The target was nicotinate-nucleotide adenylyltransferase from Bacteriovoracales.

Target sequence: MSLINFVKNNSVLNKSHELIFFGGSFNPWHEGHSSCLKLAPANRPIIVIPDHNPFKDLTVQSTKHSSITDIQHELAKIETTTYLFDEFLQNNKKNPSHKWIIKIKKEFPQKKISLLMGFDTFISIDRWIKADKILNALDALYIASRLDDEKIKAKQIENLHTINPKLKILFIGRHDYEELSSTKIRNQSSSK

Starting minibinder: SLMNEAEVMAFVAKIVEKFKNHMDDDFTPAAKKRLREKLAENGGYLTKLQVYEVIAELYDETNQ

Computed backbone of the complex, before any changes:
């Protein structure tokens, strides 16, 4: 099922004026991901889009990958309403953000198309392949942020607004799991 | 073992062939650029693991 049809076939998603996407490899899913979802704006559907990163399997010896079932289990613990689009995780294809984000915005021009992310992703988003196209297609970023790095935050806001002055950049709070990452968890498992 | 720039780029060519379903005309030049930056930071040498780490990071940045 395509992402466009996934939206059209769900009456809540199809009727919504904003779609918030939460993407990542989630390898593995951790409490930082759960905290982003807990902080997310209420009353707007959040579409979780896991994608396989085949190169991460080559960087660690023993990895614990979150399956679709593992992700579903974690989502069920969270009161925030989420919609899981699992086709990217199951396919053996490139699913670049600049292609699917642009397609979604083109198909649904009257909807706001937004991303939910952690602070580290916010700091790196302007380095994404075709970042200018991605950022100009987006209406908002919702960022689970650290409160103690205002200089870096302010510089990145300036960088992103140079690319898209209309982009809304909204800091939705912070989570206590900033030192957790999927990379750190995998590396700890490899060292055992 | 450590690879110089020429060896890194030859290794990237092998990766492009092996992972053609996940690499394209936009990704490969971006990966090479990141690897040249990483080579400069590391005195002109990288391990195979370091190459995979750079590529994995770029992939996450393009498939969020």
């Amino acid at each position: 099922m395509s992402l466009i049809n996934f939206v059209k076939n769900n009456s809540v998603l199809n009727k919504s004026h904003e779609l918030i996407f939460f993407g990542g490899s989630f390898n593995p899913w951790h409490e930082g991901h759960s905290s982003c979802l807990k902080l997310a704006p209420a009353n707007r559907p959040i579409i979780v889009i896991p994608d396989h990163n085949p190169f991460k399997d080559l960087t660690v010896q023993s990895t614990k990958h979150s399956s679709i079932t593992d992700i579903q289990h974690e989502l069920a613990k969270i009161e925030t309403t989420t919609y899981l689009f699992d086709e990217f995780l199951q396919n053996n294809k490139k699913n670049p953000s600049h292609k699917w984000i642009i397609k979604i915005k083109k198909e649904f021009p009257q909807k706001k198309i937004s991303l939910l992310m952690g602070f580290d992703t916010f700091i790196s988003i302007d380095r994404w392949i075709k970042a200018d196209k991605i950022l100009n297609a987006l209406d908002a970023l919702y960022i689970a942020s650290r409160l103690d790095d205002e200089k870096i935050k302010a510089k990145q806001i300036e960088n992103l607004h140079t690319i898209n002055p209309k982009l809304k950049i909204l800091f939705i709070g912070r989570h206590d799991y900033e030192e957790l990452s999927s990379t750190k968890i995998r590396n700890q498992s490899s060292s055992k | 073992s450590l690879m110089n720039e020429a060896e890194v780029m030859a290794f990237v060519a092998k990766i492009v062939e092996k992972f053609k379903n996940h690499m394209d005309d936009d990704f490969t030049p971006a990966a090479k650029k990141r690897l040249r930056e990483k080579l400069a930071e590391n005195g002109g040498y990288l391990t195979k693991l370091q190459v995979y780490e750079v590529i994995a990071e770029l992939y996450d940045e393009t498939n969020q």

All structures and effects described here were computed, and none was confirmed by experiment.

## Mutant 1

The binder's isoleucine 15 was changed to leucine and threonine 62 to asparagine. The predicted verdict was a gain, and this mutant became the template. Asn62, in helix 3, kept threonine's backbone pairing with target Ser97 and its packing against Ile129, while adding a hydrogen bond to the Ile129 backbone. Leu15 made no steady contact, so Asn62 seemed the likelier contributor.

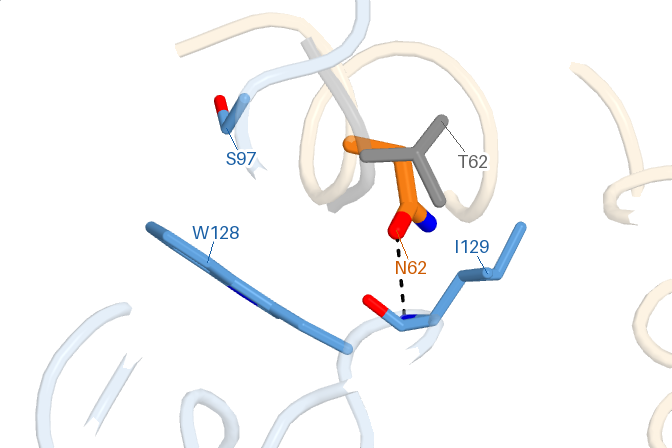
Threonine 62 (gray) to asparagine (orange), with target Ser97, Trp128 and Ile129 in blue. Throughout, dashed lines are the polar contacts of just the one model drawn; a bond that most other predictions lack is treated as absent in the text.

## Mutant 2

For histidine 22 to asparagine with isoleucine 55 to alanine, predicted binding was worse, and the template was kept. Asn22 exchanged packing against target Pro54 and Phe55 for a hydrogen bond to the backbone of target Asn92. Ala55 still reached target Phe55, but a methyl group probably covered less of that ring.

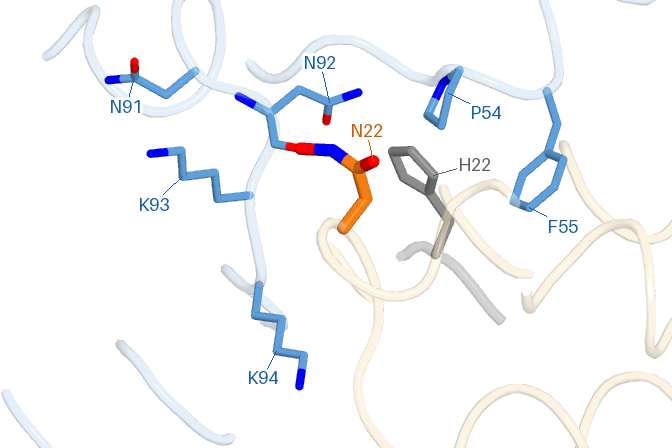
Histidine 22 to asparagine, with target Pro54, Phe55 and Asn92.

## Mutant 3

Phenylalanine 11 to leucine, histidine 22 to asparagine, glutamate 61 to glutamine and asparagine 63 to histidine were together predicted to tighten binding. All four entered the template. Near the binder's tail, His63 replaced a hydrogen bond with packing across target Asp51, Asn95 and Pro96, a plausible benefit of its flat ring. Gln61 still lay against target Trp128, Asn22 touched target Pro54, and Leu11 stayed outside the interface.

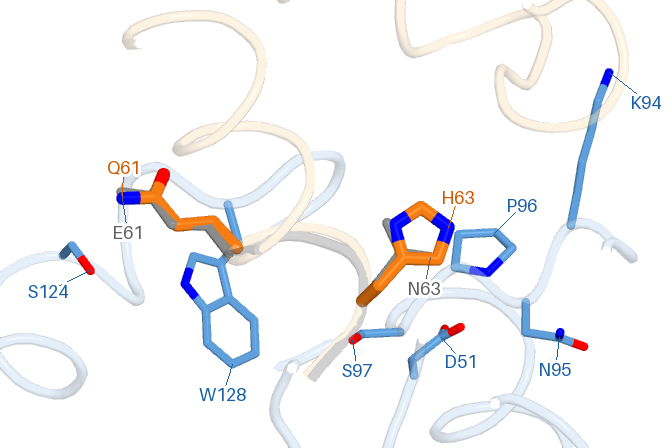
Asparagine 63 to histidine and glutamate 61 to glutamine, with target Asp51, Asn95, Pro96 and Trp128.

## Mutant 4

When phenylalanine 19 to tyrosine, leucine 49 to lysine, glutamine 61 to glutamate and histidine 63 to glutamine were modeled, the complex was greatly destabilized. Lys49 lost target Thr59 and Gln63 lost target Pro96, while Tyr19 and Glu61 kept their partners. Reduced packing, or a new hydroxyl in the nonpolar surroundings of position 19, may have been responsible.

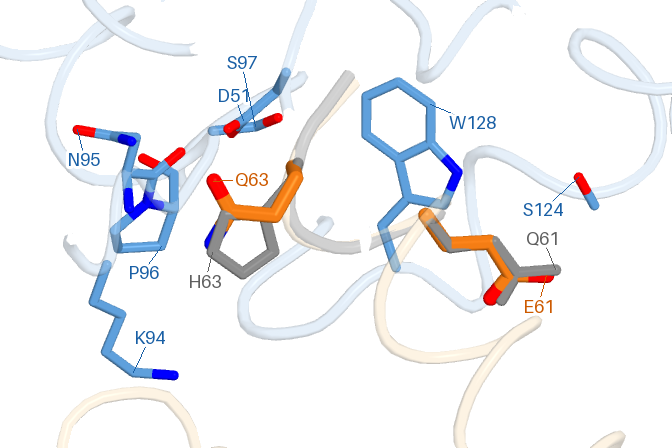
Histidine 63 to glutamine and glutamine 61 to glutamate, with target Asn95, Pro96 and Trp128.

## Mutant 5

Phenylalanine 19 to histidine was paired with alanine 30 to arginine. The predicted verdict was a large loss, and the binder could not be placed reliably. In the template, Phe19 covered target Pro54, Phe55 and Leu58, and Ala30 met target Ile129. Polar replacements probably suited these hydrophobic surfaces poorly.

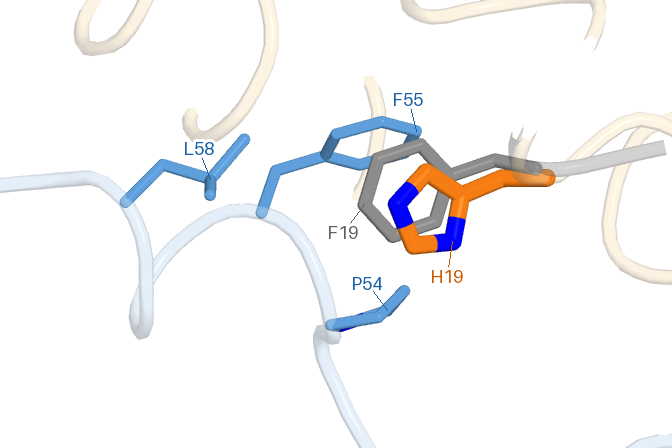
Phenylalanine 19 to histidine, overlaid on the template's pose, with target Pro54, Phe55 and Leu58.

## Mutant 6

For alanine 30 to isoleucine with arginine 34 to glutamate, both in helix 2, predicted binding was far worse. Arg34 had sat near the like charge of target Arg127, but had also packed against it and hydrogen-bonded to its backbone. Glu34, unable to donate that bond, made no lasting contact despite its complementary charge. Ile30 still met target Ile129, although its bulk may also have mattered.

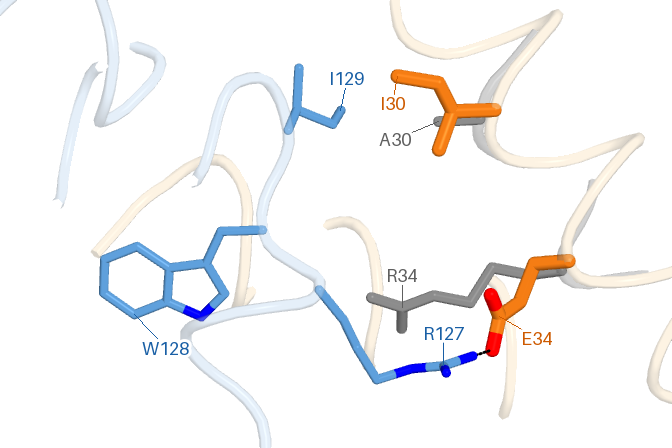
Arginine 34 to glutamate and alanine 30 to isoleucine, with target Arg127 and Ile129.

## Mutant 7

Leucine 49 to methionine, isoleucine 55 to arginine, leucine 58 to phenylalanine and glutamine 61 to phenylalanine were predicted to leave binding much weaker. No dependable structure emerged to explain this. Helix 3 may have tolerated neither a charge beside target Phe55 nor added rings beside target Trp128 and Ile129.

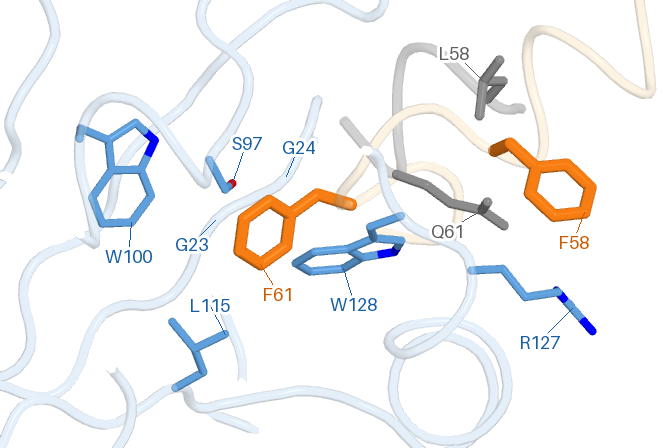
Glutamine 61 and leucine 58 to phenylalanine, with target Trp100, Arg127 and Trp128.

## Mutant 8

When methionine 23 to tyrosine and asparagine 62 to isoleucine were modeled, the complex was strongly destabilized. Tyr23 preserved methionine's contacts. Ile62 packed against target Trp128 and Ile129 but no longer hydrogen-bonded to Ser97, and the binder's Arg34 and Glu37 released target Arg127. Added packing apparently could not replace these polar anchors.

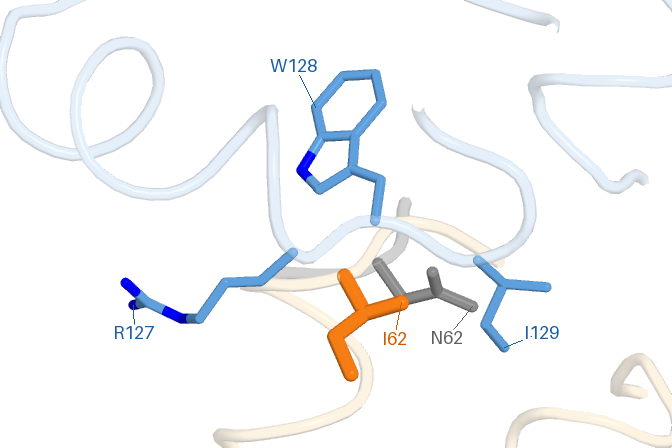
Asparagine 62 to isoleucine, with the template overlaid on the new pose beside target Arg127, Trp128 and Ile129.

## Mutant 9

Leucine 15 to proline was paired with phenylalanine 27 to tryptophan. The computed verdict was a large loss. Trp27 reached target Phe55 and Ile129, but along helix 1, Phe19, Lys20 and Asn22 lost contacts with target Leu58, Lys94 and Pro54, respectively. Proline lacks a backbone amide hydrogen and may have distorted that helix.

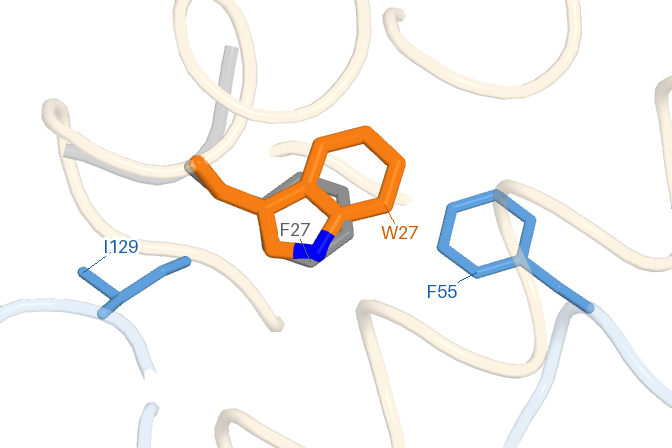
Phenylalanine 27 to tryptophan, with target Phe55 and Ile129.

## Mutant 10

For phenylalanine 19 to glutamate, aspartate 60 to glutamate, asparagine 62 to serine and histidine 63 to leucine, predicted binding was worse. Glu60 kept the salt bridge to target Lys56 and gained contacts around Gly24 and Ser25. However, Glu19 lost target Leu58, Ser62 lost target Ile129, and Leu63 left target Asn95 and Pro96. These losses seemed to outweigh the additions.

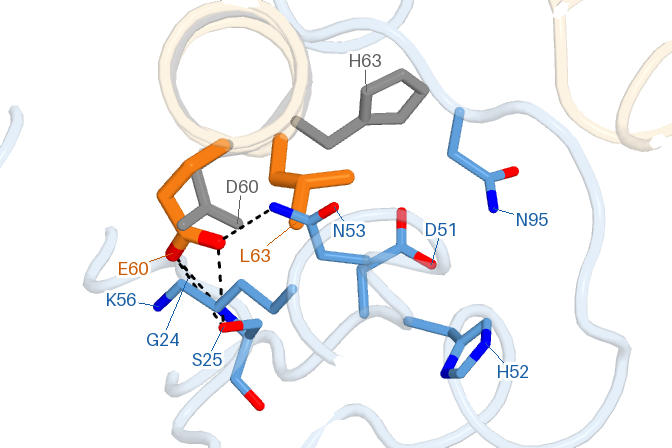
Histidine 63 to leucine and aspartate 60 to glutamate, with target Ser25, Asp51, Asn53 and Lys56.

## Mutant 11

Glutamate 53 to threonine with isoleucine 55 to alanine was predicted to loosen binding. Position 53 only grazed target Thr59 in either form, while alanine again offered target Phe55 less surface. The salt bridge from the binder's Glu37 to target Arg127 also disappeared, so the cause remained uncertain.

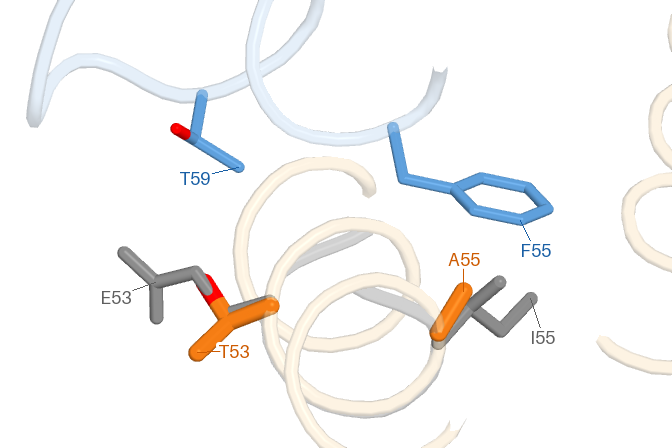
Isoleucine 55 to alanine and glutamate 53 to threonine, with target Phe55 and Thr59.

## Mutant 12

When lysine 14 to glutamate and isoleucine 55 to tyrosine were modeled, the complex was stabilized, and this mutant replaced mutant 3 as the template. Tyr55 set an aromatic side chain against target Phe55, which the binder's Phe27 now also touched, and Tyr59 gained a hydrogen bond to the backbone of target His52. Position 14 had no steady partner, so fuller enclosure of target Phe55 was the likelier explanation.

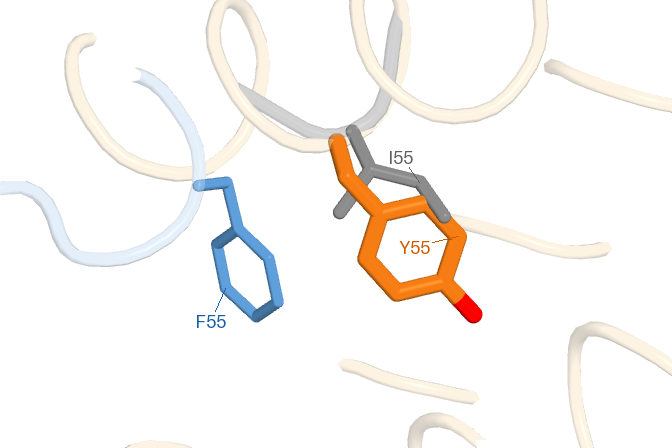
Isoleucine 55 to tyrosine, with target Phe55.

## Mutant 13

Methionine 23 to phenylalanine was paired with tyrosine 59 to phenylalanine. The predicted verdict was a large loss. Lacking the hydroxyl, Phe59 kept its packing but gave up the bond to target His52. Phe23 still met target Phe55, whereas the binder's Phe27 no longer did, perhaps through crowding.

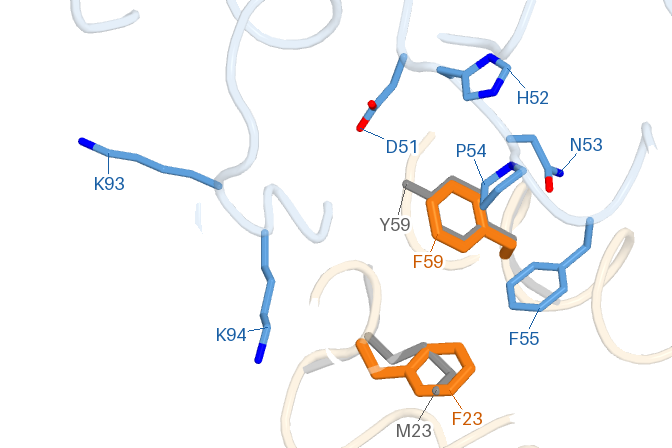
Tyrosine 59 and methionine 23 to phenylalanine, with target His52, Phe55 and Lys94.

## Mutant 14

For tyrosine 55 to valine with histidine 63 to arginine, predicted binding was far worse. Arg63 formed a salt bridge with target Asp51, but the smaller Val55 probably covered target Phe55 less well. The binder also lost hydrogen bonds to target His52, His98 and Trp100.

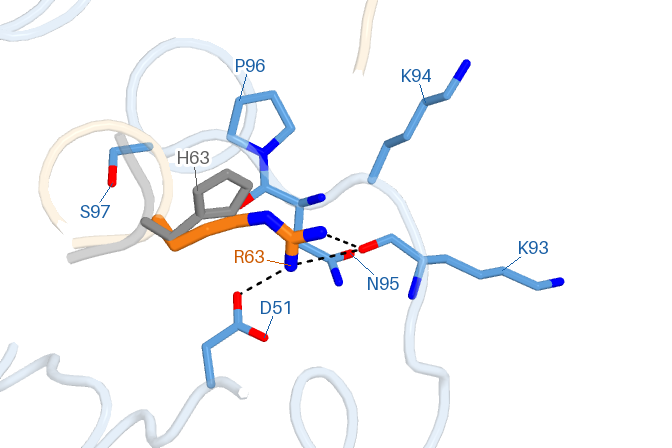
Histidine 63 to arginine, with target Asp51, Lys93 and Asn95.

## Mutant 15

Phenylalanine 27 to tyrosine with asparagine 62 to histidine was predicted to weaken binding greatly. His62 retained asparagine's contacts and reached target Pro96, while the binder's Asp24 lost target Pro96 and His98, possibly displaced by the ring. Tyr27 left target Phe55 and only brushed Ile129.

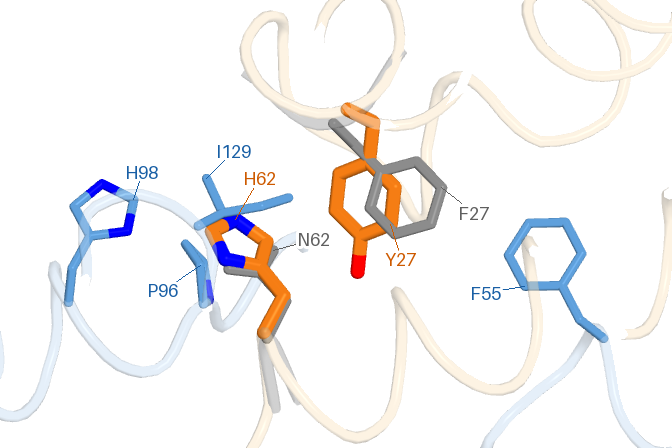
Asparagine 62 to histidine and phenylalanine 27 to tyrosine, with target Phe55, Pro96, His98 and Ile129.

## Mutant 16

When phenylalanine 19 to valine, arginine 34 to histidine, glutamate 53 to isoleucine and tyrosine 59 to arginine were modeled, the complex was greatly destabilized. Its arrangement was too uncertain to interpret. Removing the rings that had covered target Pro54 and Phe55 was a plausible cause, as was losing the arginine bonded to target Arg127.

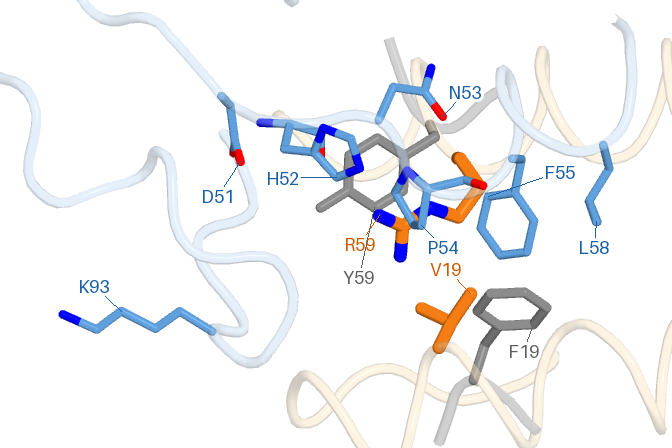
Tyrosine 59 to arginine and phenylalanine 19 to valine, overlaid on the template's pose, with target His52, Pro54 and Phe55.

## The final design

Mutant 12, which also carried the changes of mutants 1 and 3, was the best design. Its interface was modeled with confidence, and its predicted binding was far better than that of the starting design.

Final sequence: SLMNEAEVMALVAELVEKFKNNMDDDFTPAAKKRLREKLAENGGYLTKLQVYEVYAELYDQNHQ

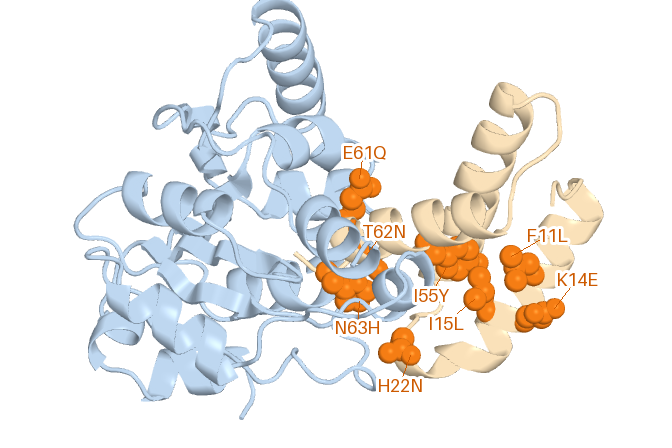
The final complex, with the target pale blue, the binder pale orange and the changed side chains as orange spheres.

Because every mutant combined changes, preferences at single positions remained inferences. The predictions favored a largely aromatic cover over target Pro54, Phe55 and Leu58, supplied by the binder's Phe19, Phe27, Tyr55, Tyr59 and flexible Met23, with the Tyr59 hydroxyl bonded to target His52. Around it they favored polar side chains: Arg34 and Glu37 at target Arg127, Asp60 at target Lys56, Gln61 at target Trp128, Asn62 at target Ser97 and Ile129, and His63 at target Asp51 and Asn95.

The predictions disfavored mutants with polar or smaller residues at binder position 19, small or charged residues at 55, added bulk at 23, 27 or 30, or proline in helix 1. They also disfavored giving up hydrogen bonds to the target's backbone in exchange for extra packing or a seemingly complementary charge.